Designing a minibinder for Algoriphagus 3-oxoacyl-ACP synthase

The starting design is a 63-residue minibinder that lays its first strand along a strand of the target, 3-oxoacyl-ACP synthase from Algoriphagus, and covers a neighboring surface with a helix and loops. All structures and binding changes here are computed predictions, not experimental observations.

Target sequence: MAIQVLSSCSIENGTVVVNGTPEYSVENEVFSDFLKSAYRHLDISYPKYFKMDKLCQLAFLGTEYLLKTNDIPFTDDEVALCFFNGRSSLDTDSKHQQLINDGTKVSPAVFVYTLPNIMMGEIAIKNKWYGENLLILRPDFNFEEWALEADLLISSGKATYCLGGWVDVFQDNYQLHLYLVEAAEIKMKLTSI

Starting binder sequence: MPPYPFKFSVEASEEQAERILPRLKFFQEEGFPLYLDLFPLGESRDGEDRSFVLDFELYFEDF

Binder Lys7, Ser9 and Glu11 form backbone hydrogen bonds with target Asn133, Leu135 and Leu137, while binder Phe6 and Phe8 rest against the target helix spanning Asn117 to Ile125. The binder's helix meets target Phe111 through Phe26 and Phe27, and its Arg23 forms a salt bridge with target Asp93. Every mutation below is in the binder, and each candidate is built from and compared with the current lead, initially this design.

1. What do p.Phe8Ser, p.Glu11Lys and p.Phe32Tyr do together? Phe8 touches target Asn117, Met120, Gly121 and Asn133, and Phe32 touches target Pro108. Glu11 pairs with target Arg138 but sits near the like-charged Glu149. The combination is computed to be neutral, so the current lead stays. Ser8 hydrogen-bonds to Asn117, Lys11 pairs with Glu149, and Tyr32 meets target Val106 and Phe111. The binder shifts, and its Phe6 takes over contacts with Asn117, Met120 and Gly121, perhaps compensating for the missing ring.

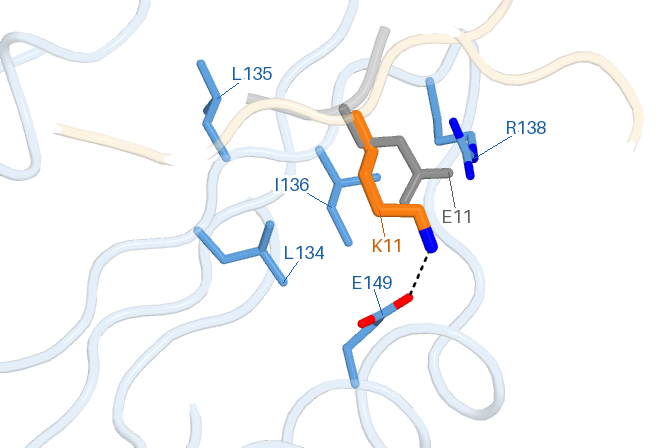
The p.Glu11Lys site near target Leu134, Ile136, Arg138 and Glu149, with the old side chain gray, the new one orange and target residues blue. Here and below, any dashes link polar atoms that lie close in one sampled model; the text follows the consensus of the predictions, so the two can differ.

2. How do p.Ser9Arg and p.Leu38Ser fare? Ser9 bonds through its backbone to target Asn133 and Leu135; Leu38, on the second strand, has no lasting target contact. This pair is computed to be unfavorable. Arg9 keeps the backbone bonds and reaches target Leu134, but binder Val10 leaves target Asn117. Ser38 remains off the interface, where losing a hydrophobic side chain may weaken the binder's own fold.

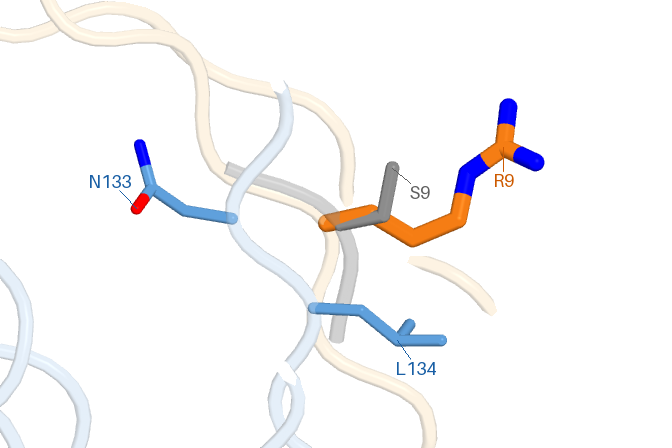
The p.Ser9Arg site with target Asn133 and Leu134.

3. What follows from p.Phe8Leu with p.Phe26Leu? Phe8 lies across target Asn117, Met120, Gly121 and Asn133, and Phe26 meets target Phe111. The result is computed to be strongly unfavorable. No reliable binding arrangement emerges, so new contacts cannot be described. Leucine may not replace the broad face of a ring, though either site could be responsible.

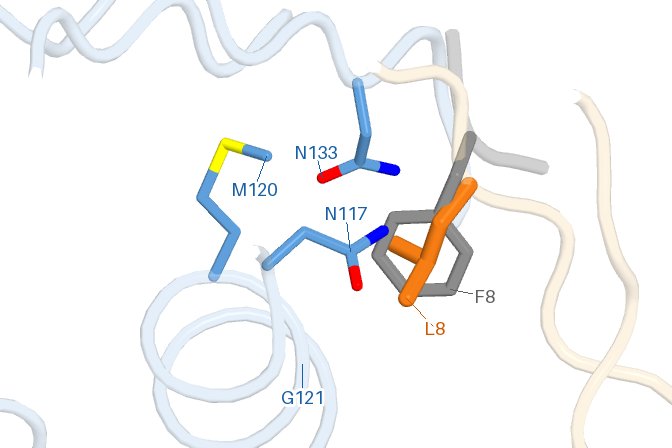
The p.Phe8Leu site with target Asn117, Met120, Gly121 and Asn133.

4. What about p.Phe8Tyr with p.Leu24Tyr? Phe8 occupies the same patch around target Gly121, while Leu24 touches target Leu115. These mutations are computed to be highly unfavorable, and the binder's placement is uncertain. A buried hydroxyl at position 8 or extra bulk at position 24 could be the cause.

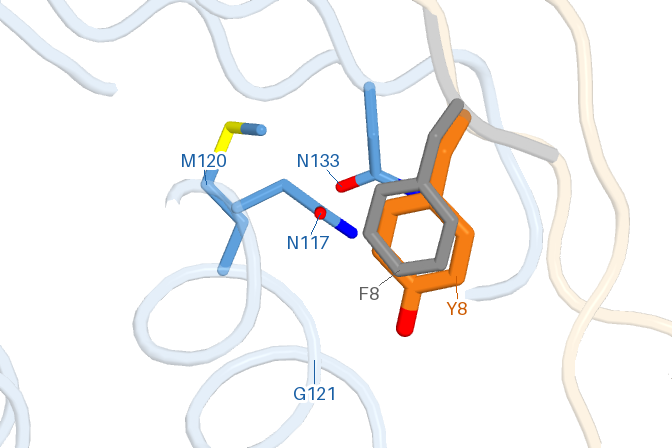
The p.Phe8Tyr site with target Asn117, Met120, Gly121 and Asn133.

5. How does the binder respond to p.Phe6Gln, p.Gln16Asp and p.Glu30Asp? Phe6 touches target Ala124, Ile125 and Tyr130, Gln16 touches target Leu137, and Glu30 has no stable partner. The set is computed to be unfavorable. Asp16 gains a salt bridge to target Arg87 and Asp30 stays unengaged, but Gln6 only grazes target Ala124, Trp129 and Asn133. Binder Lys7 also loses a backbone bond to Asn133. Lost hydrophobic cover plausibly outweighs the new charge pair.

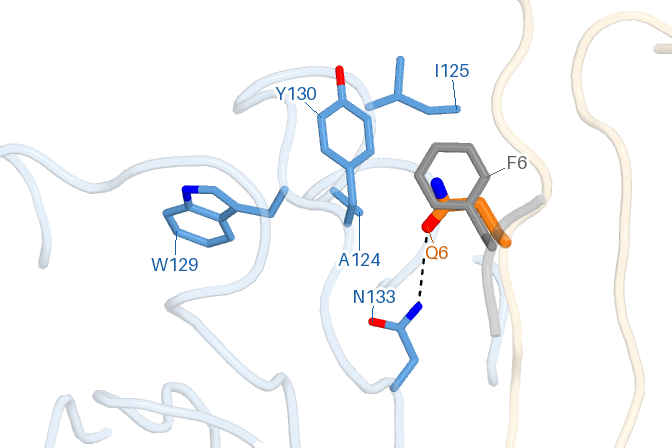
The p.Phe6Gln site with target Ala124, Ile125, Trp129, Tyr130 and Asn133.

6. What comes of p.Lys7Asp and p.Glu30Phe? Lys7 hydrogen-bonds to target Asn133 through its backbone, and Glu30 holds no target residue. The candidate is computed to be strongly unfavorable, with no dependable bound structure. Aspartate suits strands poorly and might be repelled by nearby target Glu132, but the ring at position 30 could also contribute.

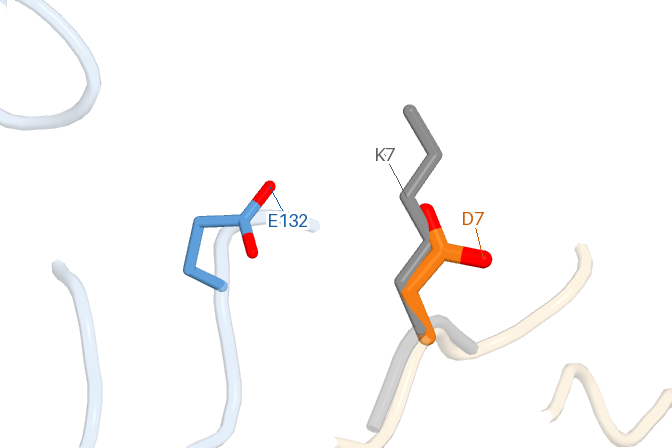
The p.Lys7Asp site with target Glu132.

7. What happens with p.Phe8Met and p.Phe60Met? Phe8 covers the patch from target Asn117 to Gly121, and Phe60, in a loop, touches target Val112, Ile118 and Ile125. Together they are computed to be very unfavorable. The binder again lacks a trustworthy placement, so contacts offer no explanation, and the two flexible replacements cannot be judged separately here.

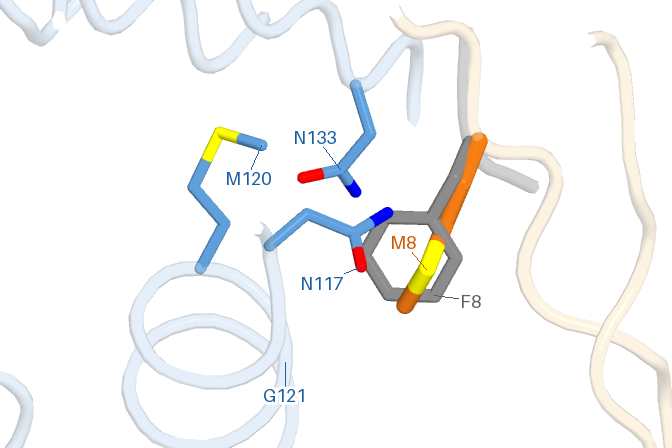
The p.Phe8Met site with target Asn117, Met120, Gly121 and Asn133.

8. Where do p.Ser9Arg, p.Glu11Ile and p.Glu30Met take the design? Ser9 and Glu11 pair with the target strand, Glu11 lies between target Arg138 and Glu149, and Glu30 has no steady contact. The trio is computed to be favorable and becomes the current lead. Backbone pairing persists, Arg9 touches target Leu134, Ile11 touches Leu134 and Ile136, and Met30 reaches target Pro108. Added nonpolar contact and relief from Glu149 repulsion probably outweigh the lost salt bridges of binder residues 11 and 23. Arg9's presence here also points suspicion at p.Leu38Ser in candidate 2.

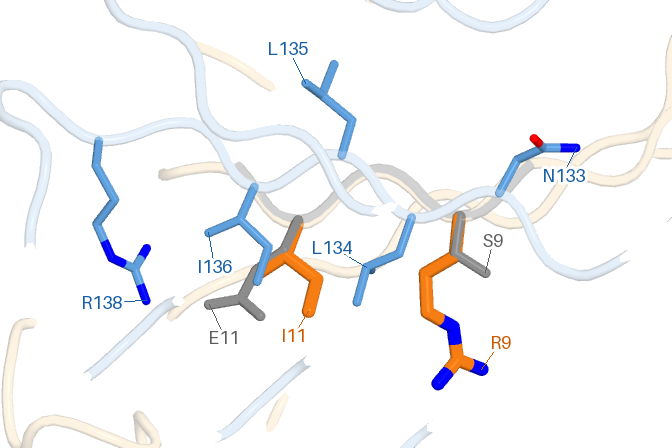
The p.Glu11Ile and p.Ser9Arg sites with target Asn133, Leu134, Leu135, Ile136 and Arg138.

9. What is the effect of p.Phe6Met and p.Phe56Ser? Phe6 rests against target Ala124, Ile125 and Tyr130; Phe56, on the third strand, touches target Asn117. The effect is computed to be strongly unfavorable. The binder shifts, Met6 touches only target Gly121, and Ser56 loses hold of the target. Binder Arg23 regains target Asp93, but that apparently cannot offset removing both rings.

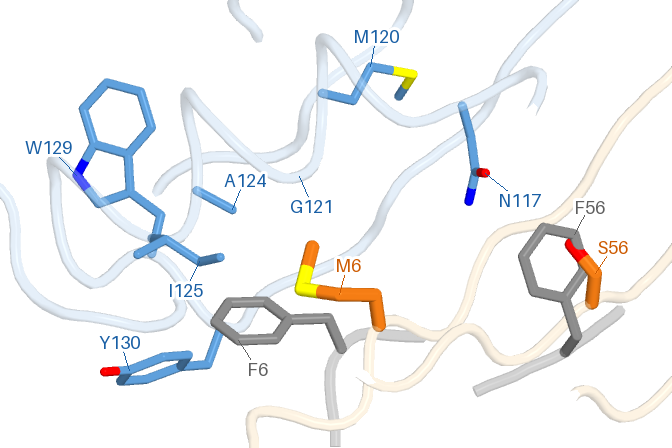
The p.Phe6Met and p.Phe56Ser sites with target Asn117, Gly121, Ala124, Ile125 and Tyr130.

10. How do p.Phe27Leu and p.Phe60Met compare with the current lead? There, Phe27 touches target Pro108, Phe111, Val112 and Leu115, and Phe60 touches target Ile118, Gly121 and Ile125. The pair is computed to be favorable and is carried forward. Leu27 retains only Phe111, while Met60 keeps its predecessor's partners. Binder Val10 returns to target Asn117, and Arg23 to target Asp93. Smaller side chains may let the binder settle better, although neither mutation is isolated. This makes p.Phe8Met the likelier problem in candidate 7.

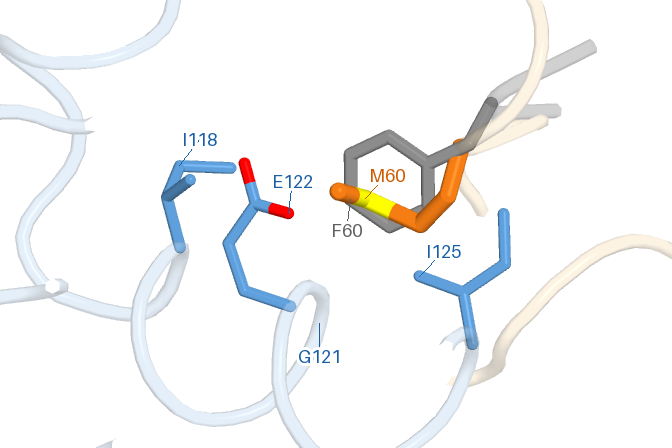
The p.Phe60Met site with target Ile118, Gly121, Glu122 and Ile125.

11. What do p.Val10Ser and p.Arg23Lys bring? Val10 touches target Asn117, Leu135 and Leu137. Arg23 pairs with target Asp93, bonds to the Thr114 backbone and lies against Phe111 and Leu115. This candidate is computed to be unfavorable. Lys23 preserves those interactions, whereas Ser10 trades the leucine contacts for a hydrogen bond to Asn117. Binder Phe8 loses target Met120, and Arg9 loses its backbone pairing with Asn133, suggesting that valine helps seat the strand.

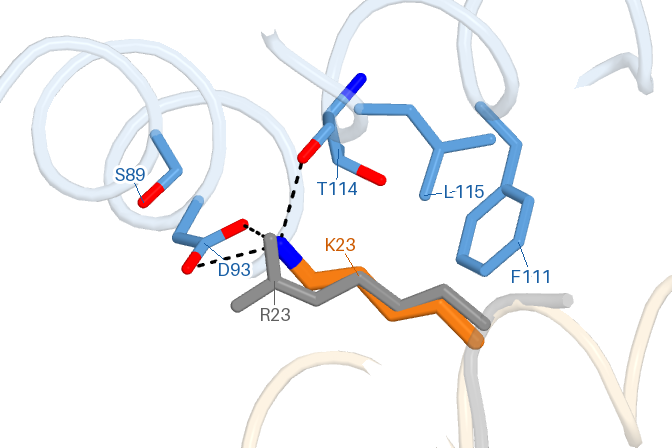
The p.Arg23Lys site with target Asp93, Phe111, Thr114 and Leu115.

12. How does p.Val10Ser do alongside p.Ser44Asp and p.Phe63Ile? Val10 spans target Asn117, Leu135 and Leu137, loop residue Ser44 has no regular partner, and Phe63 touches target Pro108 and Val112. The outcome is computed to be unfavorable. Ile63 meets target Val112, Tyr113 and Ile118, and Asp44 stays clear. Ser10 bonds to Asn117 and keeps Leu135, but the same losses recur at binder Phe8 and Arg9, again implicating serine.

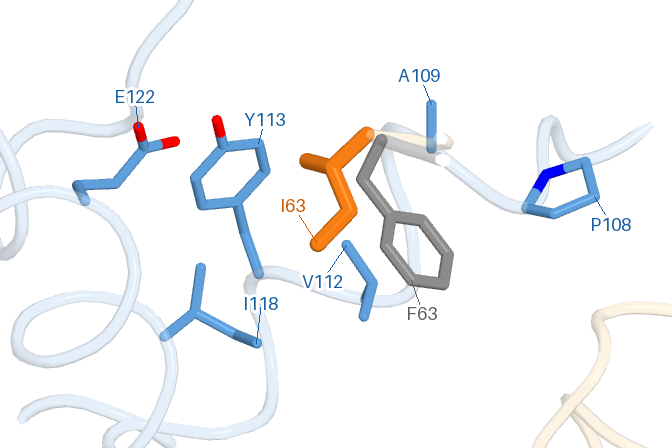
The p.Phe63Ile site with target Pro108, Val112, Tyr113 and Ile118.

13. What changes with p.Tyr4Lys and p.Ser51Thr? Tyr4, in a loop, touches target Tyr130, and Ser51 has no persistent target contact. The change is computed to be essentially neutral, and the current lead is kept. Lys4 still lies against Tyr130, presumably using its hydrocarbon stem, while Thr51 remains outside the interface.

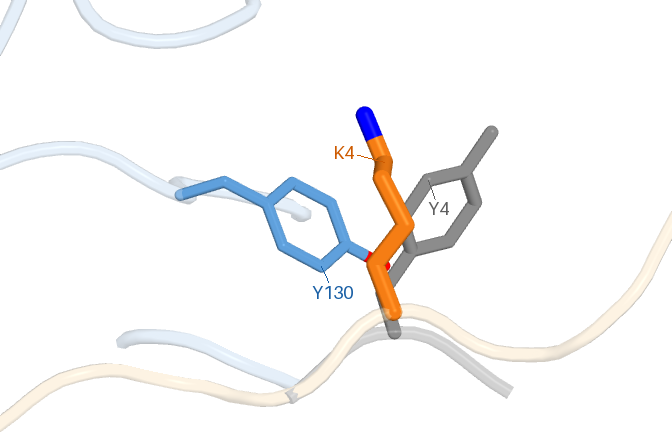
The p.Tyr4Lys site with target Tyr130.

14. What results from p.Val10Ser with p.Ala12Met? Both original residues touch target Leu137, and Val10 also meets target Asn117 and Leu135. The pairing is computed to be unfavorable. Met12 gains no additional partner, and Ser10 bonds to Asn117 but releases Leu137. Binder Phe8 loses target Met120 and Asn133. Serine is never tested alone, but the repeated pattern suggests that its hydrogen bond is a poor exchange for valine's nonpolar surface.

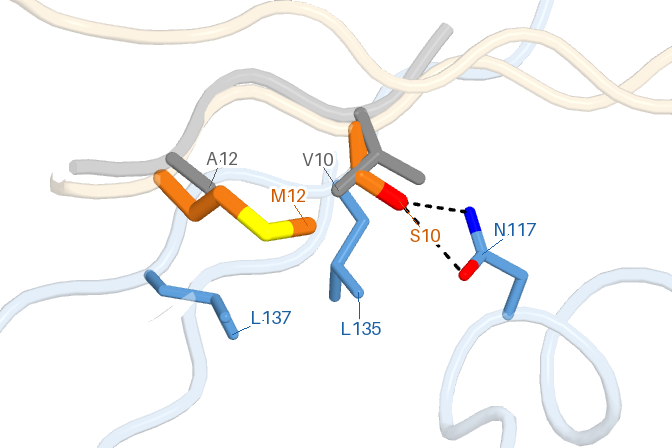
The p.Val10Ser and p.Ala12Met sites with target Asn117, Leu135 and Leu137.

15. What do p.Lys7Glu and p.Arg9Gln do? Lys7 bonds to target Asn133, while Arg9 pairs with target Asn133 and Leu135 and touches Leu134. The combination is computed to be strongly unfavorable. Glu7 and Gln9 keep all these contacts, so the contacts do not explain the drop. Charge might, since the strand becomes more negative near target Glu132, echoing candidate 6.

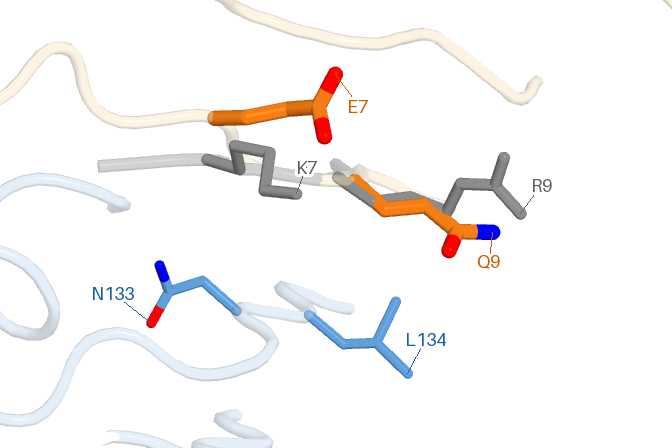
The p.Arg9Gln and p.Lys7Glu sites with target Asn133 and Leu134.

The best design overall is candidate 10, carrying p.Ser9Arg, p.Glu11Ile, p.Phe27Leu, p.Glu30Met and p.Phe60Met. It is predicted to bind far better than the starting design, with a confidently modelled interface.

Final binder sequence: MPPYPFKFRVIASEEQAERILPRLKFLQEMGFPLYLDLFPLGESRDGEDRSFVLDFELYMEDF

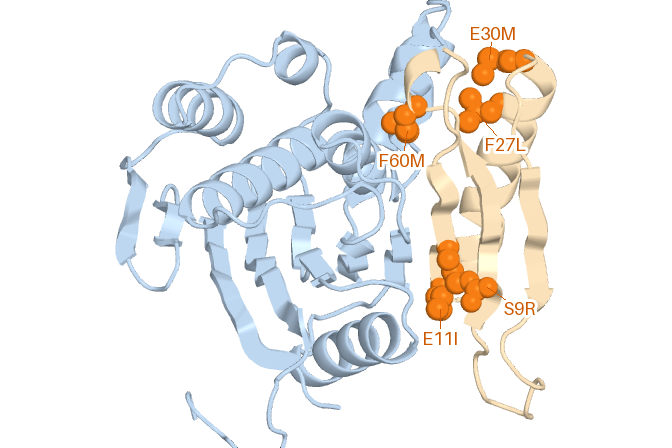
The final complex, with the target pale blue, the binder pale orange and side chains that differ from the start as orange spheres.

The predictions favor a binder strand that pairs with target Asn133, Leu135 and Leu137 and surrounds those bonds with nonpolar contact. Binder Phe6 and Phe8 suit the patch formed by target Met120, Gly121, Ala124, Ile125 and Tyr130, while branched Val10 and Ile11 suit the target strand's leucines and isoleucine. Lys7 and Arg9 keep this edge positive. On the binder's helix, a basic residue at 23 meets target Asp93, and hydrophobic residues at 24, 26, 27 and 30 cover target Leu115, Phe111 and Pro108. Binder Phe56 covers target Asn117, and Met60 serves against target Ile118 and Ile125; positions 27 and 60 need not be aromatic, nor does position 4.

The predictions argue against acidic residues at binder position 7, serine at 10, and removing Phe6, Leu38 or Phe56. Replacing Phe8 is risky, with only serine tolerated, in a shifted arrangement. Because the mutations always come in groups, each of these preferences is an inference.